# Exploring a minibinder for a HicB family antitoxin

Our starting design is an 87-residue minibinder that lays three helices and their neighboring loops across the target's strands and an adjoining helix. The target is a type II toxin-antitoxin system HicB family antitoxin from Nitrososphaerota, possibly just one domain of it. All structures and binding effects here are a model's predictions, not measurements.

Target: METVQVYNVKITEHPEGFTGQCLELPGAISEGKTLDELKANMKEAIELVLEEIQESSKSGTIAIEIVRD

Starting binder: QSSIEEFLEILREKAPLAKNRPAVEITFPASMFRHLFKHFPGQKHDIAKNLQRLGNRMLRKDGLRVTATLDKDDNVVAEIRKAPPNQ

Predicted starting complex, target first:
């Protein structure tokens, strides 16, 4: 059974799409034209931040929770 | 086209030049990232670092490495080089 790590992403909508920042990992910032694209880009950004800070013990599936204002 | 997609597209287009040169430098104007910089004005370095990470993931299979930094006007200056071996 794989563990699921949920990351909360605060989004802001603008005319060309969405920007997002992971609340747990503030350096994970991305953009997408749709919410689905933003979620995919945020997952990739989070994975790369985790690799960089050597959080290898946090293996498993990443899930994105959108936080609206 | 999002600013991140445009950044990666230009890196992909310029990447072959790095096979015949020590480095390829591309300057992306700050206006290209206007929404990210507007919404996260205190985190422009984090945004540049995220662009660097994405560029590296994209070009790793080609044996290339990307650095991305801000200049004094908040333009993103990217550099593509051949990756070191065994990394």
């Amino acid at each position: 059974m794989e563990t699921v790590q949920v990351y909360n992403v605060k989004i802001t909508e603008h005319p060309e799409g969405f920007t997002g920042q992971c609340l747990e990992l503030p350096g994970a910032i991305s953009e997408g034209k749709t919410l689905d694209e933003l979620k995919a880009n945020m997952k990739e950004a989070i994975e790369l931040v985790l690799e960089e800070i050597q959080e290898s013990s946090k293996s498993g599936t990443i899930a994105i929770e959108i936080v609206r204002d | 086209q999002s600013s991140i997609e445009e950044f990666l597209e230009i890196l992909r287009e310029k990447a072959p030049l790095a096979k015949n040169r020590p480095a390829v430098e591309i300057t992306f104007p700050a206006s290209m990232f206007r929404h990210l910089f507007k919404h996260f004005p205190g985190q422009k370095h984090d945004i540049a670092k995220n662009l660097q990470r994405l560029g590296n993931r994209m070009l790793r299979k080609d044996g290339l490495r990307v650095t991305a930094t801000l200049d004094k006007d908040d333009n993103v200056v990217a550099e593509i080089r051949k990756a070191p071996p065994n990394q």

The binder's first helix begins beside target E31, its second sits by target H14 and T19, and its third meets the target helix around L48. Each mutant is built on and compared with the baseline, the best design so far.

## L36R and R53M

Binder L36 touches target T19 and E31, while R53 lies against target L48 and V49 and forms a salt bridge with E52. Is this pair of replacements harmful or helpful to the complex?

Harmful, the model predicts. The mutant cannot be placed reliably, so its contacts are unknown. Burying a charge or losing the salt bridge could be responsible.

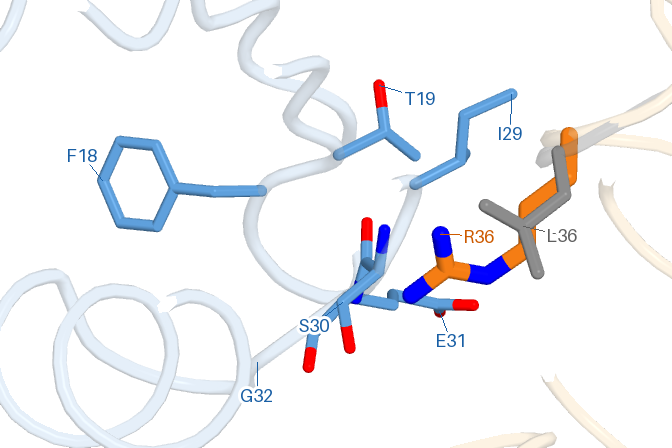
L36R overlaid on the baseline pose near target T19 and E31, with the old side chain gray, the new one orange and target residues blue. These views use one predicted model apiece and draw its polar contacts as dashes; the text follows the consensus of the predictions, so the two can differ.

## L54F

Binder L54 rests on target E44 and L48. Might L54F be expected to bind more poorly?

No; predicted binding is similar, and the baseline stays. The larger ring also reaches target A45, and binder N50 gains a hydrogen bond to target G27's backbone, without evident benefit.

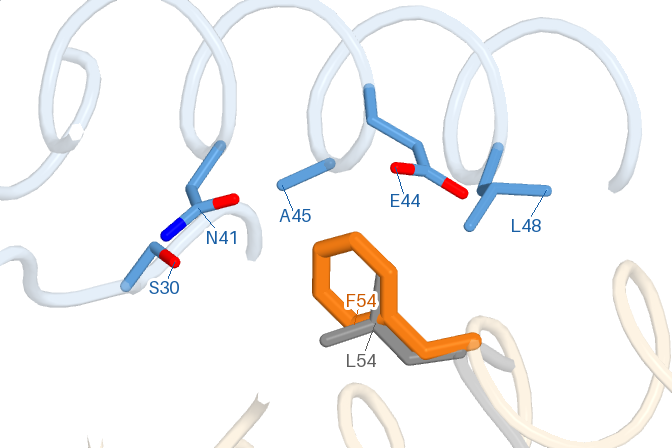
L54F beside target E44, A45 and L48.

## F40S and R53V

Binder loop residue F40 covers target G20, Q21 and I29, and R53 pairs with target E52. How does binding shift, if at all, with these replacements?

It shifts downward in the prediction, and no dependable pose emerges. Both side chains shrink, which plausibly leaves nonpolar surface uncovered.

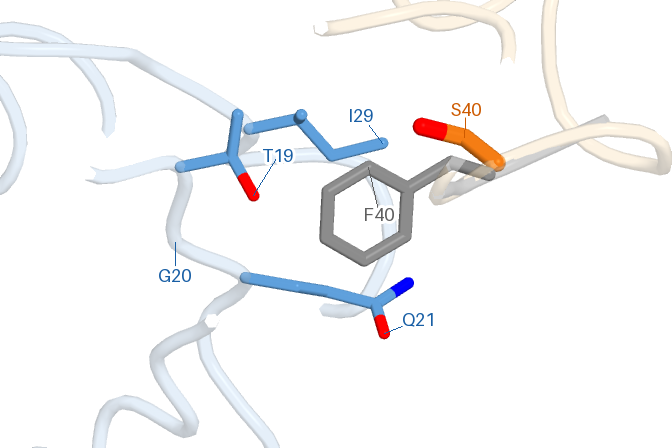
F40S overlaid on the baseline pose near target G20, Q21 and I29.

## S3N and R57Y

Binder S3 hydrogen-bonds to target E31, while R57 touches target L48 and forms salt bridges with E44 and E47. Does binding drop with this mutant?

Yes, predicted binding drops. The pose is uncertain, and although tyrosine cannot form those salt bridges, either replacement could be at fault.

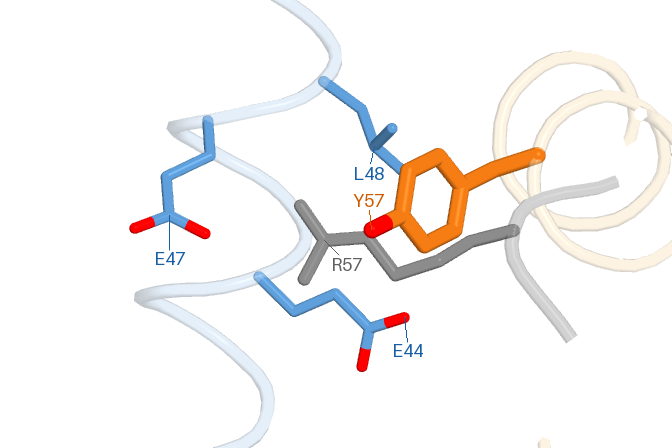
R57Y near target E44, E47 and L48.

## Q43H

In a binder loop, Q43 touches target I29 and hydrogen-bonds to target Q21 and the P26 backbone. Does Q43H harm or help the complex?

It is predicted to help, and becomes the baseline. Histidine loses the P26 bond but keeps the other contacts and rests against Q21. Its flat ring may fit this surface more snugly.

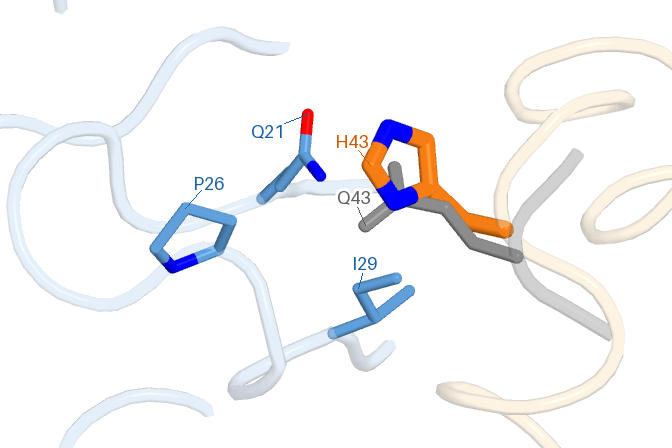
Q43H beside target Q21, P26 and I29.

## S2L and I10E

Near the binder's N-terminus, S2 touches target E31, while I10 in the first helix has no steady target contact. Should we expect poorer binding from this mutant?

No; it is predicted to bind better, and both replacements carry forward. L2 spreads over target E16, E31, G32 and K33, while E10 stays off the interface. Binder E5 gains a salt bridge to target K33, though binder L36 loses target E31. Leucine's reach is a plausible cause, but it is not tested alone.

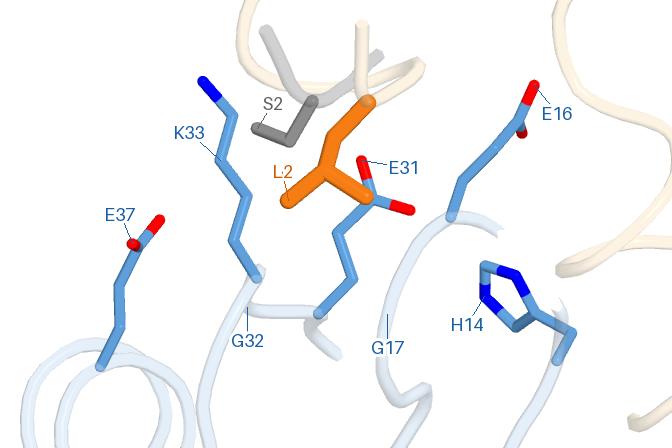
S2L among target E16, E31, G32 and K33.

## H35N

H35, in the binder's second helix, leans on target H14 and hydrogen-bonds to E16. Which way does H35N shift binding?

Predicted binding doesn't shift, so histidine stays. Asparagine hydrogen-bonds to both target residues, perhaps offsetting two losses: binder S3's hydrogen bond to target E31 and binder R34's salt bridge to target E16.

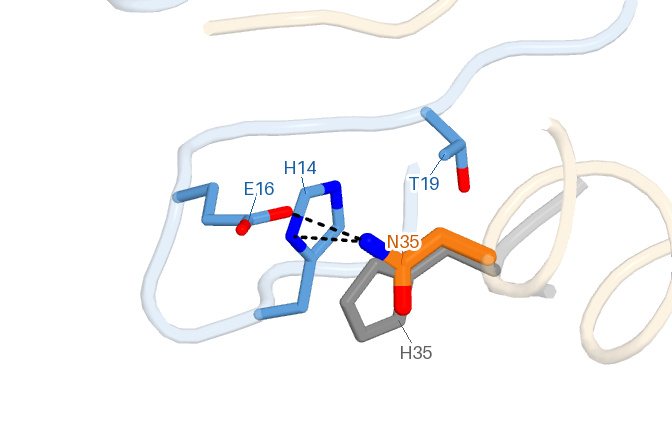
H35N beside target H14 and E16.

## L36A and I47A

Binder L36 now rests on target T19, and I47 on target I29. Does binding drop with alanine at both?

Yes, it drops sharply in the model. The alanines only graze their partners. Binder H39 loses its hydrogen bond to target T19, and F40 loses target I29, suggesting that one or both larger side chains support their neighbors.

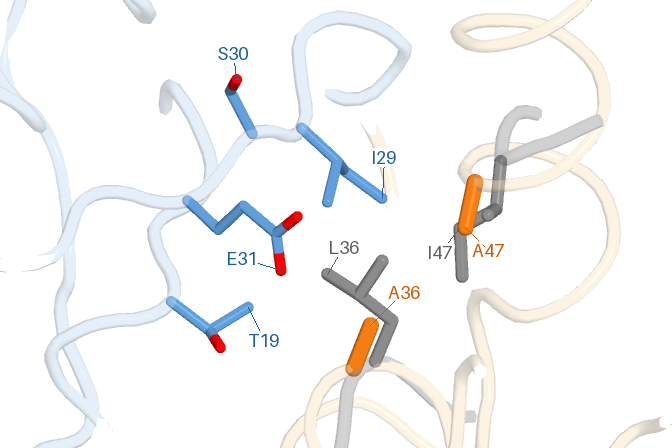
L36A and I47A near target T19 and I29.

## N50A and L54F

In the binder's third helix, N50 hydrogen-bonds to the target backbone at G27 and I29, and L54 touches target E44 and L48. Is this combination harmful or helpful?

Very helpful, by prediction, and both join the baseline. A50 makes only glancing contact, while F54 adds target S30 and A45. Binder D46 reaches target P26, and R53 bonds to target G27's backbone. Since L54F alone was neutral, the gain likely involves N50A, whose smaller side chain may let the helix settle closer.

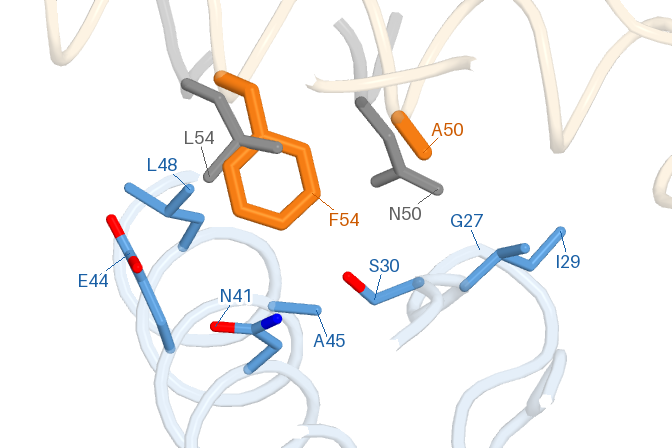
N50A and L54F near target G27, I29, S30, A45 and L48.

## S3A and N56T

Binder S3 makes a backbone hydrogen bond to target E31, and N56 in the third helix has no lasting target contact. Might this mutant bind more poorly?

No; similar binding is expected, and neither replacement is kept. Alanine preserves the backbone bond, and T56 finds no steady partner.

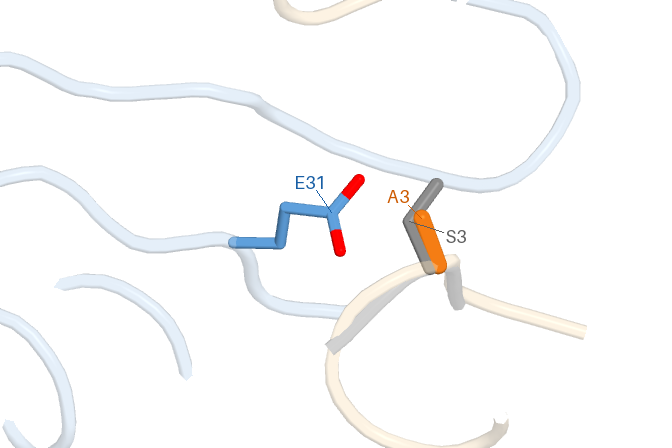
S3A beside target E31.

## R53F

Binder R53 now links target G27, L48, V49 and E52. How does binding shift, if at all, with phenylalanine here?

The prediction shifts far downward. F53 touches V49 and E52 but gives up L48, the salt bridge and the G27 bond. Binder H39 also loses its bond to target T19. A ring apparently cannot stand in for arginine's charged, hydrogen-bonding tip.

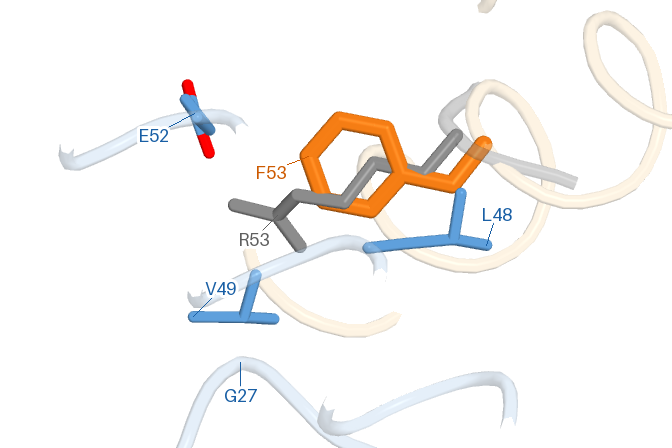
R53F among target G27, L48, V49 and E52.

## L2S and F54A

Binder L2 spans target E16 and E31 through K33, while F54 covers target S30, E44, A45 and L48. Does binding drop with these replacements?

Yes, computed binding drops steeply. S2 keeps only E31, A54 just brushes L48, and binder E5 loses its salt bridge to target K33. Lost packing at either site, or both, is the likely cause.

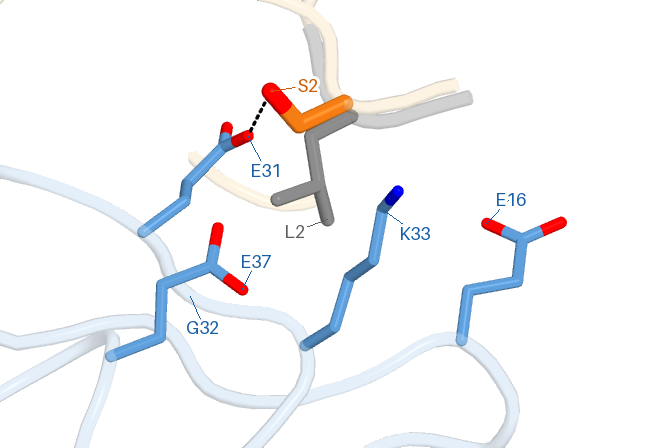
L2S near target E16, E31, G32 and K33.

## S3A and F54L

Binder S3 holds target E31 through its backbone, and F54 sits between target S30 and the target helix. Do these replacements harm or help?

Neither; the prediction is roughly neutral, and the baseline stands. A3 keeps the bond, while L54 retains only target L48. Leucine seems to supply enough nonpolar bulk.

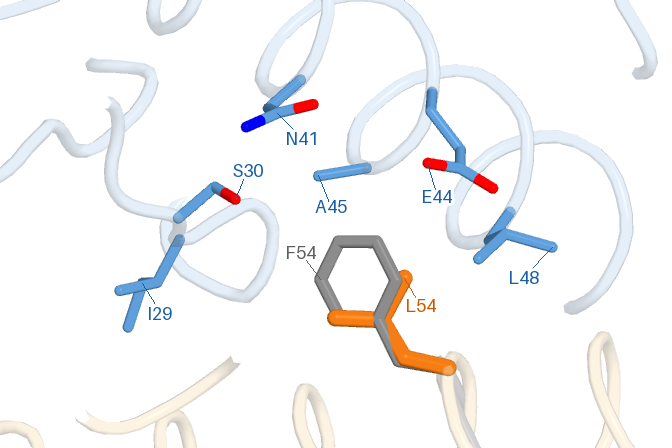
F54L near target S30, E44, A45 and L48.

## I4E and R53M

Binder I4 lies against target S30 and E31, and R53 reaches from target G27 to E52. Would we expect this mutant to bind more poorly?

Yes, poorer binding is expected. E4 adds hydrogen bonds but puts a negative charge beside target E31. M53 keeps target L48 and V49 but loses arginine's polar links, and binder H39's bond to target T19 disappears. Repulsion and lost charge pairing may both contribute.

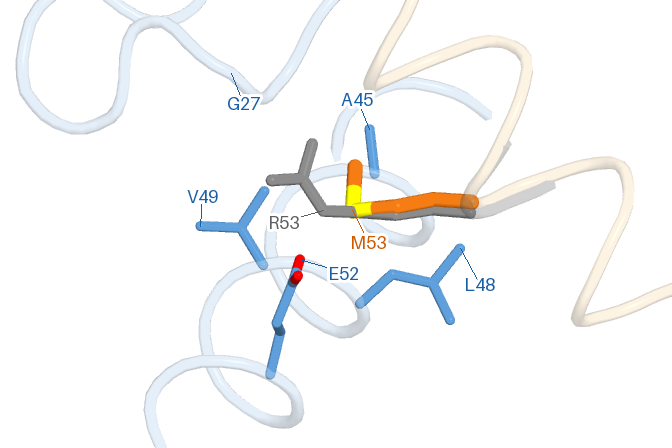
R53M among target G27, L48, V49 and E52.

## S3A

This time binder S3, with its backbone bond to target E31, is replaced alone. Does binding shift?

Not appreciably, in the model, so serine stays. The bond survives, presumably because it does not need serine's hydroxyl.

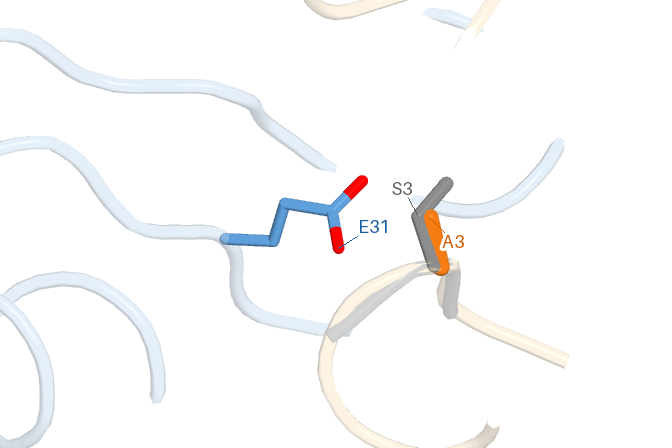
S3A next to target E31.

## L2D and F40Q

Binder L2 covers the patch around target E31, and F40 lies across target T19, G20, Q21 and I29. Does binding drop here?

Yes, a large drop is predicted. D2 scarcely reaches target E31 and K33, and Q40 keeps only Q21. Binder E5, H39 and F54 also lose interactions with target K33, T19 and S30, respectively. Polar side chains probably cover these patches poorly, though the two effects cannot be separated.

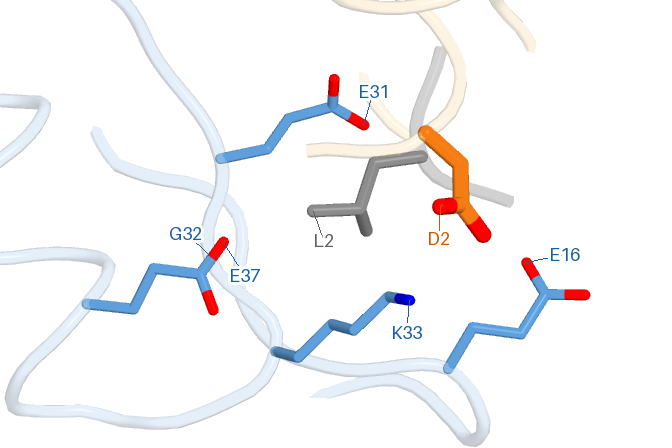
L2D near target E16, E31 and K33.

## H45D

H45, in the binder's third helix, makes no steady target contact. Is H45D harmful or helpful?

Neither, the model suggests, and it is not kept. Aspartate also stays clear of the target, which probably explains the result.

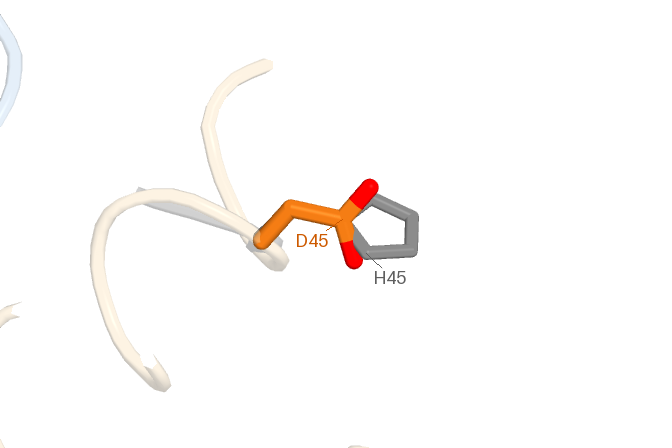
H45D, with no target residue close enough to draw.

## The final design

The best design carries S2L, I10E, Q43H, N50A and L54F. It is predicted to bind far better than the start, with a confidently modelled interface.

Final binder: QLSIEEFLEELREKAPLAKNRPAVEITFPASMFRHLFKHFPGHKHDIAKALQRFGNRMLRKDGLRVTATLDKDDNVVAEIRKAPPNQ

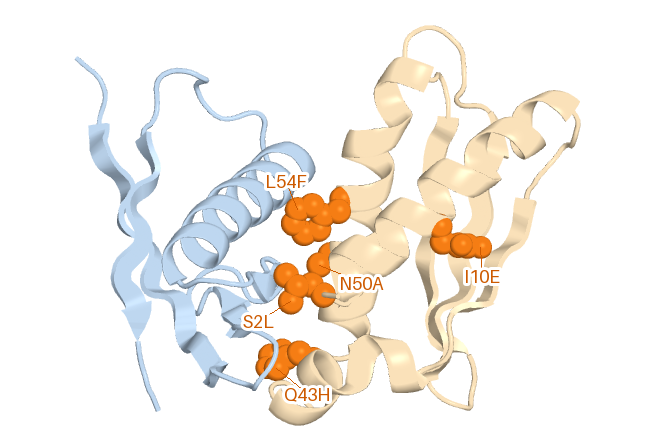
The final complex, with the target pale blue, the binder pale orange and side chains that differ from the start as orange spheres.

## What this target wants

The predictions favor nonpolar cover for the target's strands, supplied by binder I4, L36, F40 and I47, with L2 extending it toward target K33. They favor histidine at binder position 43, against target Q21. In the third helix, they favor a small residue at 50 alongside leucine or phenylalanine at 54. Binder R53 and R57 appear to suit the target helix by laying their stems over L48 and pairing their charges with its glutamates.

Binder positions 3, 35, 45 and 56 tolerate some change. The predictions discourage shrinking the main nonpolar side chains to alanine or serine, placing acids near target E31, and removing those arginines. Much of that evidence comes from paired replacements, so the clearest single-position lessons are histidine at 43 and keeping arginine over phenylalanine at 53.